The target is the phage transcriptional regulator AlpA from Pseudomonadota.

Target sequence: MRRTIRRHQLREMVPLADTTIYDMEQRGEFPQRFYLTSRCVVWDLSEVEAWLEERRRASRAKAVKRAPIPDVQLRKTRPIKHPARA

Starting nanobody, numbered sequentially along the chain: QVQLVETGGGLVQPGGSLRLSCTASGFTFFVYGMNWVRQAPGKGLEWLSRIAGFKGITKYADSVKGRFTISRDNAKNTLYLQMNSLQPDDTAVYFCARDGTPFGPYNLENFSWGQGTQVTVSS

Folding the sequences together gives this model.
């Protein structure tokens, strides 16, 4: 059975500002809210749980070896801030 | 633990098409943004495209916009790049790359990378 949660339940699970959650949703980096009615917004509980688990794993994964970057010289540049940097 | 395996590269004539695939394992695929990046002979890395994990939001470098289409199948843990209207200067090794964190792409050095697949466009 698919379970949904409302905003107050989400805020208990994910203690981030509403604007932070909104910004992540707009970038596709957080589970997408959907409407049960015009006045009722919910999230999929399983998606929120998976998102949280990967954040936990990512926080612990700093010791995990990465595949090497291909043999190329990276110039000192500002970090990429958006996907379309061409 | 994170593994990304690209397939579908090869030799194609100018104007041709190829579809690259990237099979992911060792992480929860649908949570992460995924990228295609290429390296032409003697050149640096060129970011091409990104698709978000939770939404079908896509972005493209101007050099490939309109010719390449990124997509994903979260049920199959697979990322795709459909490449159309290929030209000789599209010749490169194409890499599948996962964002370094579920927060999105901040730096190429932080991506998790596949081994790459060779695409050669010539007569």
């Amino acid at each position: 059975m698919r379970r949904t949660i409302r905003r107050h339940q989400l805020r208990e699970m994910v203690p981030l500002a509403d604007t932070t959650i909104y910004d992540m949703e707009q970038r596709g980096e957080f589970p997408q809210r959907f409407y049960l009615t015009s006045r009722c917004v919910v999230w999929d509980l399983s998606e929120v749980e998976a998102w949280l688990e990967e954040r936990r794993r990512a926080s612990r994964a700093k010791a995990v070896k990465r595949a090497p970057i291909p043999d190329v010289q990276l110039r000192k540049t500002r970090p990429i801030k958006h996907p379309a940097r061409a | 633990q994170v593994q990304l395996v690209e397939t579908g590269g090869g030799l194609v004539q100018p104007g041709g098409s190829l579809r690259l695939s990237c099979t992911a394992s060792g992480f929860t695929f649908f949570v992460y943004g995924m990228n295609w990046v290429r390296q032409a002979p003697g050149k640096g890395l060129e970011w091409l495209s990104r698709i978000a994990g939770f939404k079908g939001i896509t972005k493209y470098a101007d050099s490939v916009k309109g010719r390449f289409t990124i997509s994903r199948d979260n049920a199959k843990n697979t990322l795709y790049l459909q490449m159309n209207s290929l030209q000789p200067d599209d010749t490169a090794v194409y890499f599948c790359a996962r964002d370094g964190t579920p927060f999105g792409p901040y730096n190429l050095e932080n991506f998790s990378w596949g081994q790459g697949t060779q695409v050669t466009v010539s007569s």

Every structure and binding outcome described here is a computed prediction, and none has been measured.

## Trial 1: F30G

The starting nanobody is the first parent sequence, and its F30, in CDR1, rests against A50 on a target helix. Is the effect of F30G on affinity enhancing, neutral, or detrimental?

Prediction: Detrimental. The variant has no reliable modelled pose. Glycine removes the side chain and loosens the backbone, and either change could cost the loop its fit against the helix.

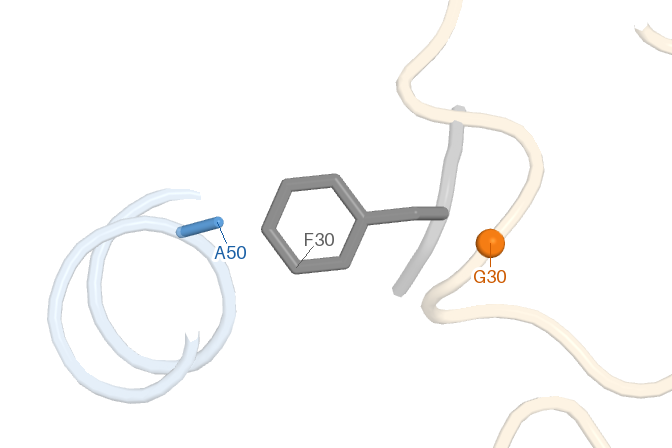
F30G beside target A50, with the old side chain in gray, the new residue in orange and the target in blue. Here and below, any dashes link polar atoms that lie close in one sampled model; the text counts only contacts that most of the models share.

## Trial 2: E109N

The binder's E109, in CDR3, only grazes target R66. Is E109N worth making?

Prediction: Not for binding; no change is expected. The binder shifts, leaving N109 in faint contact with target I69 and R75. Any attraction between the glutamate and R66 apparently counts for little, and the parent sequence stays.

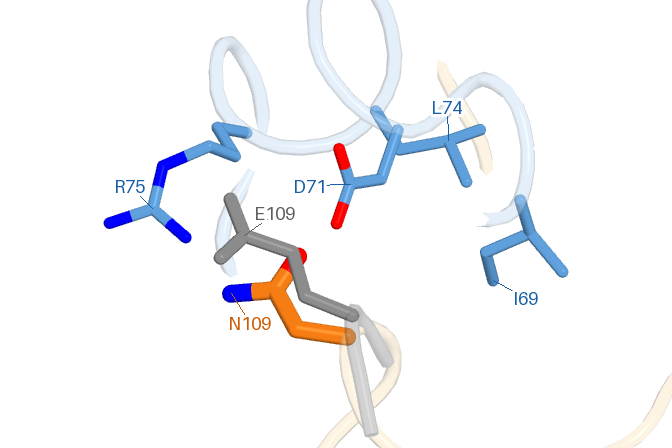
E109N with target I69, D71, L74 and R75.

## Trial 3: K55I+L108D

In the binder, K55 of CDR2 lies against target Q32, and L108 of CDR3 against target I80. How does K55I+L108D change binding?

Prediction: It sharply erodes modelled binding, and no dependable pose emerges. Aspartate puts a charge where leucine meets a hydrophobic partner, while isoleucine offers a polar neighbor no hydrogen bonds. Either could hurt, and the pair does not tell us which.

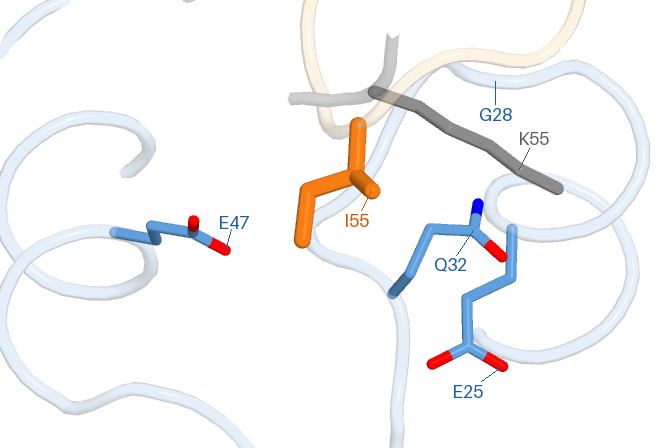
K55I with target E25, G28, Q32 and E47.

## Trial 4: I57W

The binder's I57, in CDR2, leans on target R27. Would you class I57W as enhancing, neutral, or detrimental?

Prediction: Detrimental. The binder can no longer be placed with confidence. Tryptophan often stacks well on arginine, but here its large, rigid rings may not fit the space that isoleucine occupies.

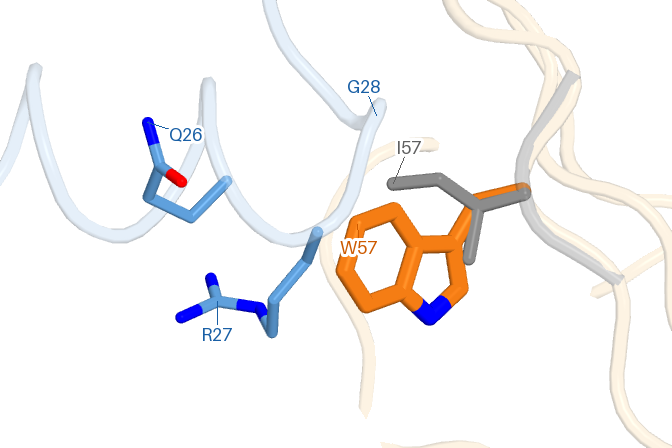
I57W laid onto the parent's pose, with target Q26, R27 and G28.

## Trial 5: N110D

N110, in the binder's CDR3, brushes target R66. Is it worth adding a negative charge with N110D?

Prediction: Not for binding, which is expected to stay about level. The pose moves, but D110 still only brushes R66. Opposite charges probably gain little without a close, steady pairing, and the substitution is not kept.

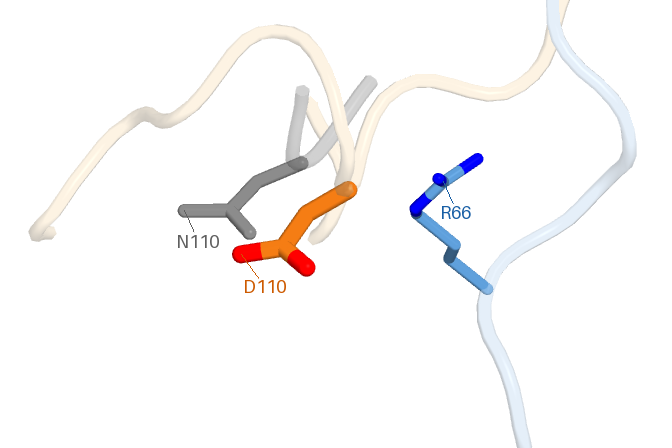
N110D with target R66.

## Trial 6: F30R

F30R replaces the binder's ring against target A50 with a long, positively charged side chain. What does that do to binding?

Prediction: It erodes computed binding and leaves the pose uncertain. Alanine presents a small nonpolar surface, which a flat ring likely covers better than a flexible, charged arginine can.

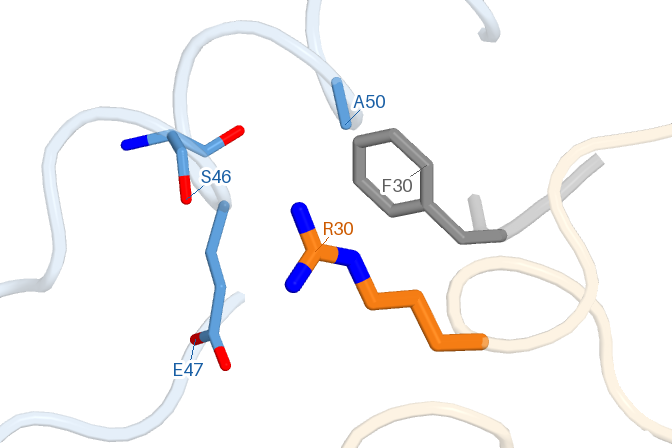
F30R with target S46, E47 and A50.

## Trial 7: N110T

N110T puts a small, branched side chain where the binder's asparagine lightly touches target R66. Is the effect enhancing, neutral, or detrimental?

Prediction: Neutral. The binder repositions, and T110 makes no lasting contact with the target. As with aspartate, the result suggests that this position contributes little in the current parent sequence.

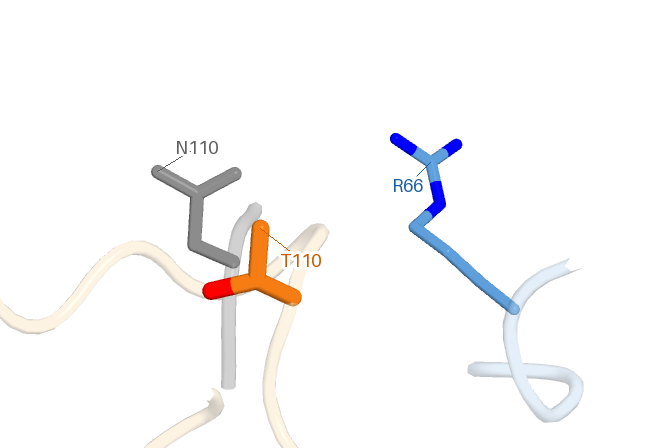
N110T with target R66.

## Trial 8: F54H

The binder's F54, in CDR2, nestles against target G28, E29, F30, P31 and W51, and its backbone hydrogen-bonds to that of G28. Is F54H worth it?

Prediction: Probably not; binding is predicted to fall steeply. No trustworthy pose remains. Histidine is aromatic too, but it is smaller and more polar, so it probably makes a poor partner for the target's proline and aromatic rings.

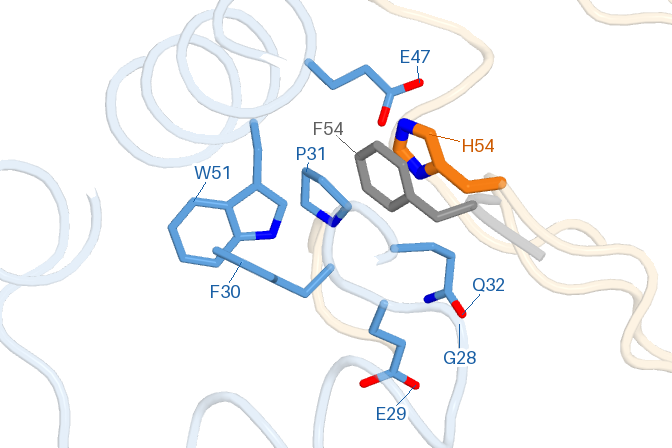
F54H laid onto the parent's pose, with target G28 through Q32, E47 and W51.

## Trial 9: F54R

F54R brings a positive charge to the same binder position, where phenylalanine touches target W51 and the loop containing E29. How does binding respond?

Prediction: Modelled binding erodes severely, again without a reliable pose. A nearby glutamate is apparently not enough to make this a site for arginine, which would give up ring packing and pay a price for burying its charge.

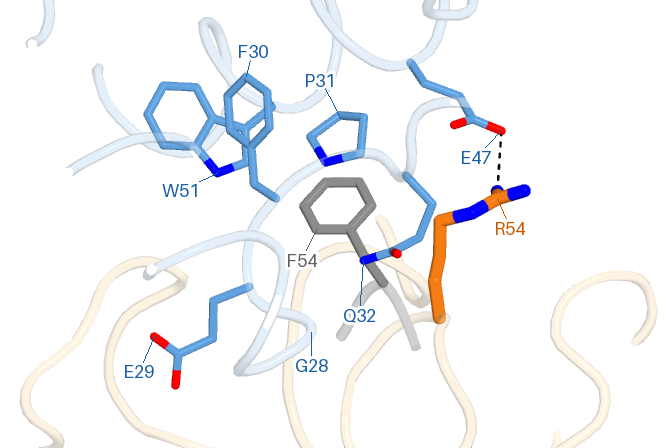
F54R with target G28 through Q32, E47 and W51.

## Trial 10: F30W

F30W enlarges the binder's aromatic side chain against target A50. Is this enhancing, neutral, or detrimental for affinity?

Prediction: Detrimental. The variant has no convincing placement on the target. Aromatic character alone seems insufficient, and tryptophan's double ring may be too bulky here. The starting nanobody remains the parent sequence.

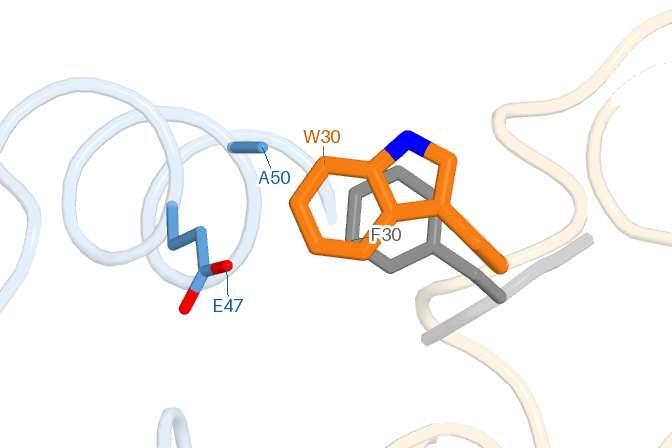
F30W with target E47 and A50.

## Trial 11: F27K+Y106R

The binder's F27, in CDR1, has no regular contact with the target, while its Y106, in CDR3, skims target I80. Is F27K+Y106R worth making?

Prediction: Not for binding; little change is expected. In a shifted pose, R106 forms a salt bridge with target E29 and rests on target H82, while K27 stays unengaged. The cost of stripping water from the charges, or an effect of F27K, may cancel the benefit. Neither substitution is kept.

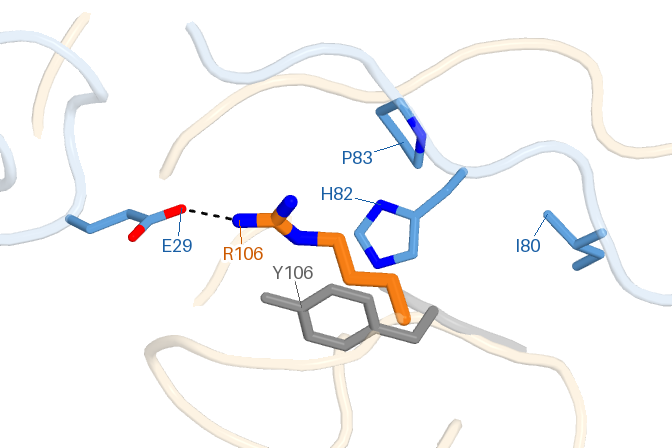
Y106R with target E29, I80, H82 and P83.

## Trial 12: G104D

G104, in the binder's CDR3, makes only glancing contact with target E29. How does G104D change binding?

Prediction: It boosts computed binding, and G104D enters the parent sequence. D104 has no stable target partner, but the pose shifts and the binder's neighboring F103 moves from target R55 to S59. The contacts do not directly explain the gain. Aspartate is less flexible than glycine and may favor a useful loop shape.

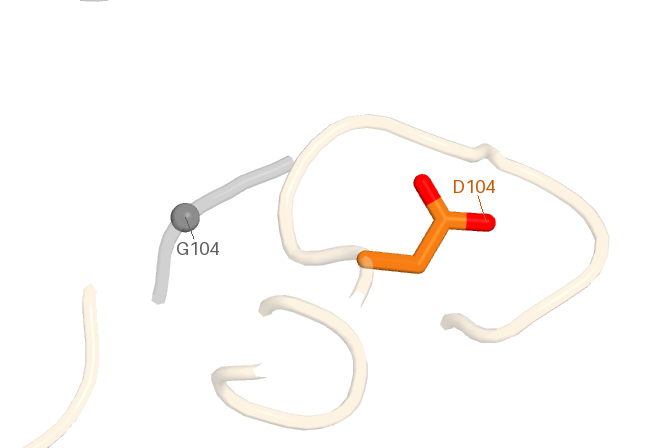
G104D with the old binder laid onto the new pose and no target residue near enough to draw.

## Trial 13: A52S+L108M

The binder's A52, in CDR2, sits against target G28, and its L108 now just grazes target I69, I80 and H82. Is A52S+L108M enhancing, neutral, or detrimental?

Prediction: Enhancing, and both substitutions carry forward. S52 remains against G28, while M108 only brushes target K81. Elsewhere, binder K55 gains a hydrogen bond to target Q26 and binder F95 meets target V72, although binder D99 approaches the like-charged target E29. The added contacts may outweigh that repulsion, but neither substitution can be credited alone.

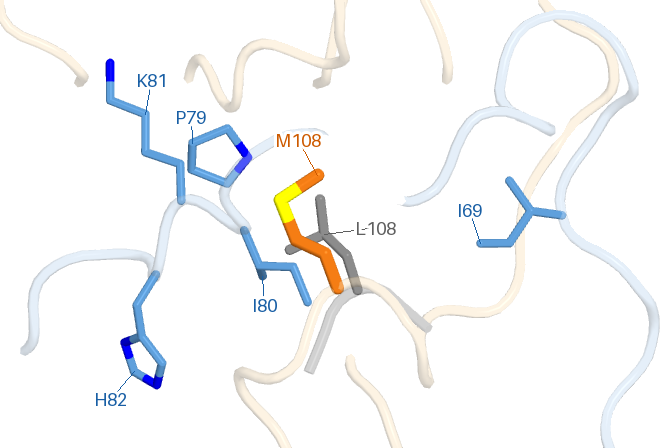
L108M with target I69 and P79 through H82.

## Trial 14: F30Y

In the new parent sequence, binder F30 touches both E47 and A50 of the target. Is adding a hydroxyl with F30Y worth it?

Prediction: Not for binding; no real change is expected, so F30 stays. Y30 keeps both contacts, though binder F95 parts from target V72. Set beside glycine, arginine and tryptophan, tyrosine suggests that this site prefers a single six-membered ring.

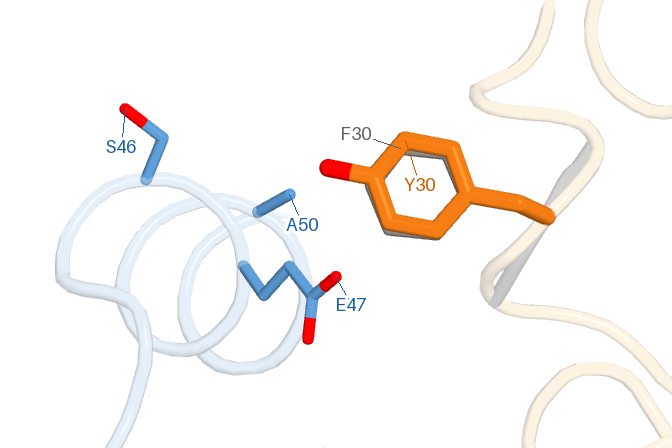
F30Y with target S46, E47 and A50.

## Trial 15: R98Q

The binder's R98, at the base of CDR3, lies close to another positive charge, target R66. What does R98Q do to binding?

Prediction: It leaves modelled binding about as is, and is not kept. Q98 has no persistent target contact. As the pose shifts, binder Q39 loses its packing and hydrogen bond with target V72, and binder F95 leaves target P70. These losses may offset the relief from repulsion.

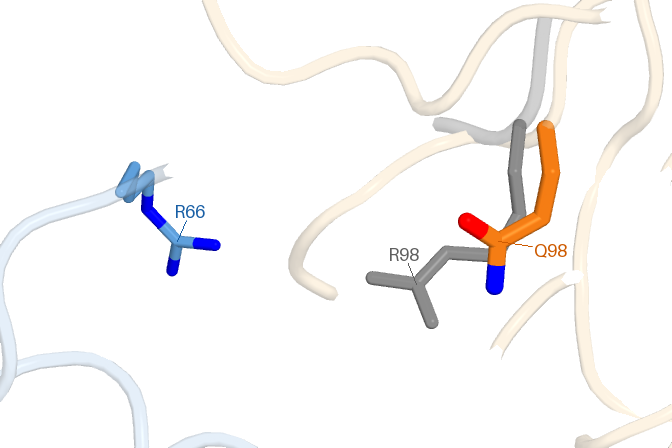
R98Q with target R66.

## Trial 16: Y106G

The binder's Y106 now lies against target R85. Is removing its side chain with Y106G enhancing, neutral, or detrimental?

Prediction: Neutral, so Y106 remains. G106 does not engage the target, and the pose moves. Binder F103 picks up target R55, while binder Q39 and F95 lose target V72 and P70, respectively. The tyrosine's contact seems dispensable, perhaps because the loop can settle another way.

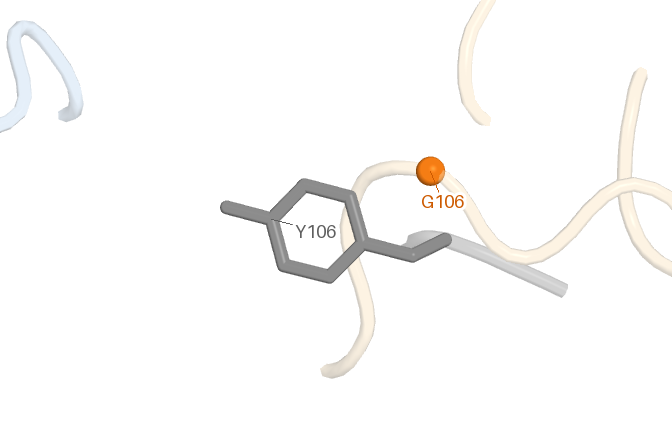
Y106G with the old binder laid onto the new pose and no target residue near enough to draw.

## Trial 17: F54W

The binder's F54 still fits against target W51 and the loop from G28 to P31. Is the larger ring system of F54W worth it?

Prediction: Not for binding, which is expected to hold steady, so F54 stays. W54 preserves that packing and the backbone hydrogen bond, and adds a hydrogen bond to target E47. Binder K55 gains target G28, but binder V31 loses target W51 and binder Q39 loses target V72. Unlike histidine or arginine, tryptophan offers the broad hydrophobic face that this patch seems to need.

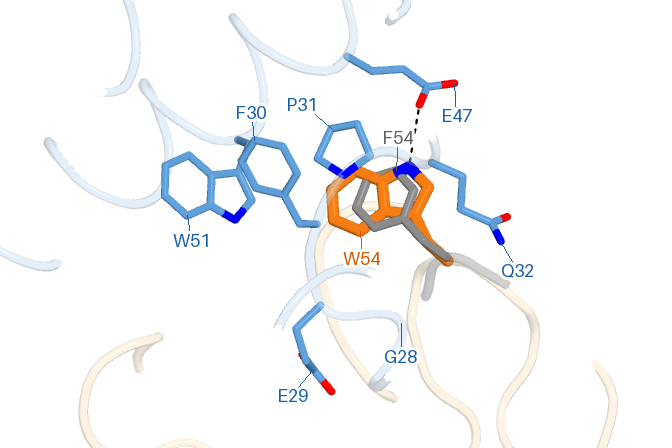
F54W with target G28 through Q32, E47 and W51.

## Trial 18: R98K

R98K swaps the binder's arginine near target R66 for a slimmer side chain of the same charge. How does it change binding?

Prediction: It boosts computed binding and joins the parent sequence. In the shifted pose, K98 has no steady contact with R66 or any other target residue, and binder Y106 hydrogen-bonds to target E29. Binder V31 loses target W51, and binder Q39 loses target V72. Glutamine also removes the repulsion without a gain, so lysine probably does something more, perhaps supporting the shape of CDR3.

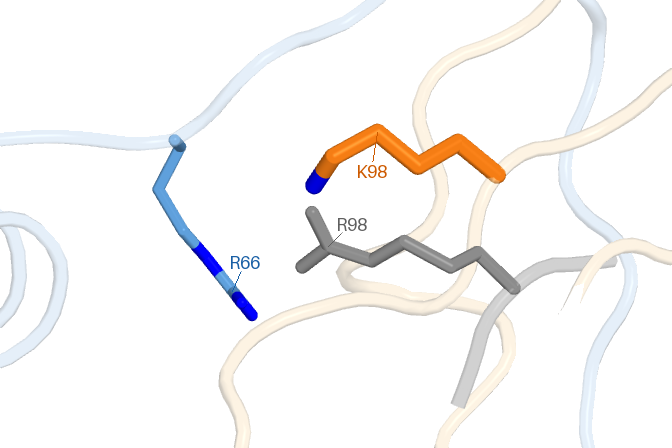
R98K with target R66.

## Trial 19: D104G

The binder's D104 still has no consistent partner on the target. Is returning to glycine with D104G enhancing, neutral, or detrimental?

Prediction: Detrimental, so D104 is retained. G104 also lacks a partner, yet the pose changes. Binder F103 loses target S59, and binder P102 slides from target R55 to E54. New packing of binder K55 on target Q26 and binder T101 on target A58 apparently fails to compensate. This supports an indirect role for aspartate in positioning CDR3.

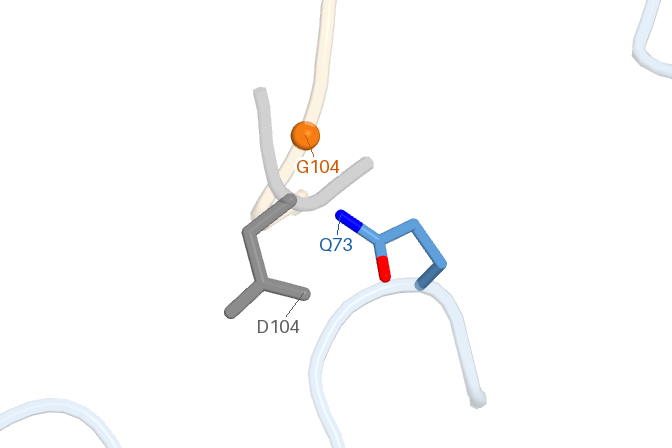
D104G with target Q73.

## The design and its target

The best design carries A52S+R98K+D104-position substitution G104D+L108M. It is predicted to bind far better than the starting nanobody, with moderate confidence in the modelled interface.

Final sequence: QVQLVETGGGLVQPGGSLRLSCTASGFTFFVYGMNWVRQAPGKGLEWLSRISGFKGITKYADSVKGRFTISRDNAKNTLYLQMNSLQPDDTAVYFCAKDGTPFDPYNMENFSWGQGTQVTVSS

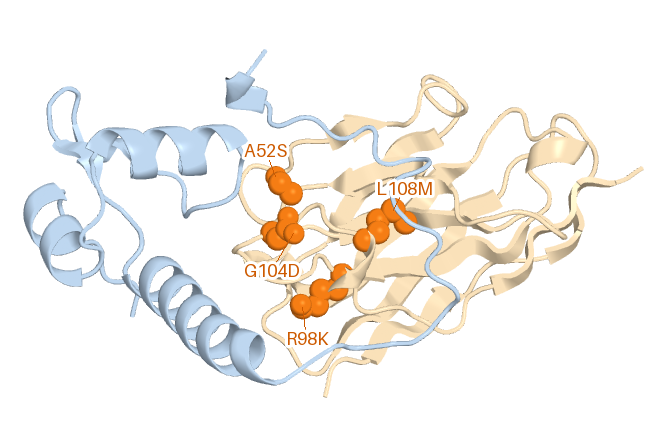
The whole final complex, with the target in pale blue, the binder in pale orange and side chains that differ from the start as orange spheres.

The predictions favor, above all, a large hydrophobic aromatic at binder position 54, phenylalanine or tryptophan, against target W51 and the G28 to P31 loop. They also favor phenylalanine or tyrosine at binder position 30, against target E47 and A50. In CDR2, the best design keeps a small residue at 52 against target G28, lysine at 55 beside target Q26 and Q32, and isoleucine at 57 on target R27.

Polar contacts surround this core in the model: binder T28 and Y32 hydrogen-bond to target E54, and binder R50 and Y106 engage target E29. Binder P102 and F103 lie along the target helix from R55 to S59. The predictions favor aspartate at binder position 104 and lysine at 98, probably for their effects on CDR3 shape.

They disfavor histidine or arginine at binder position 54, glycine, arginine or tryptophan at 30, tryptophan at 57, glycine at 104, and the pair K55I+L108D. A new salt bridge or hydrogen bond does not by itself ensure a predicted gain, so the favored course is to preserve the aromatic contacts and judge each substitution by what happens across the whole interface.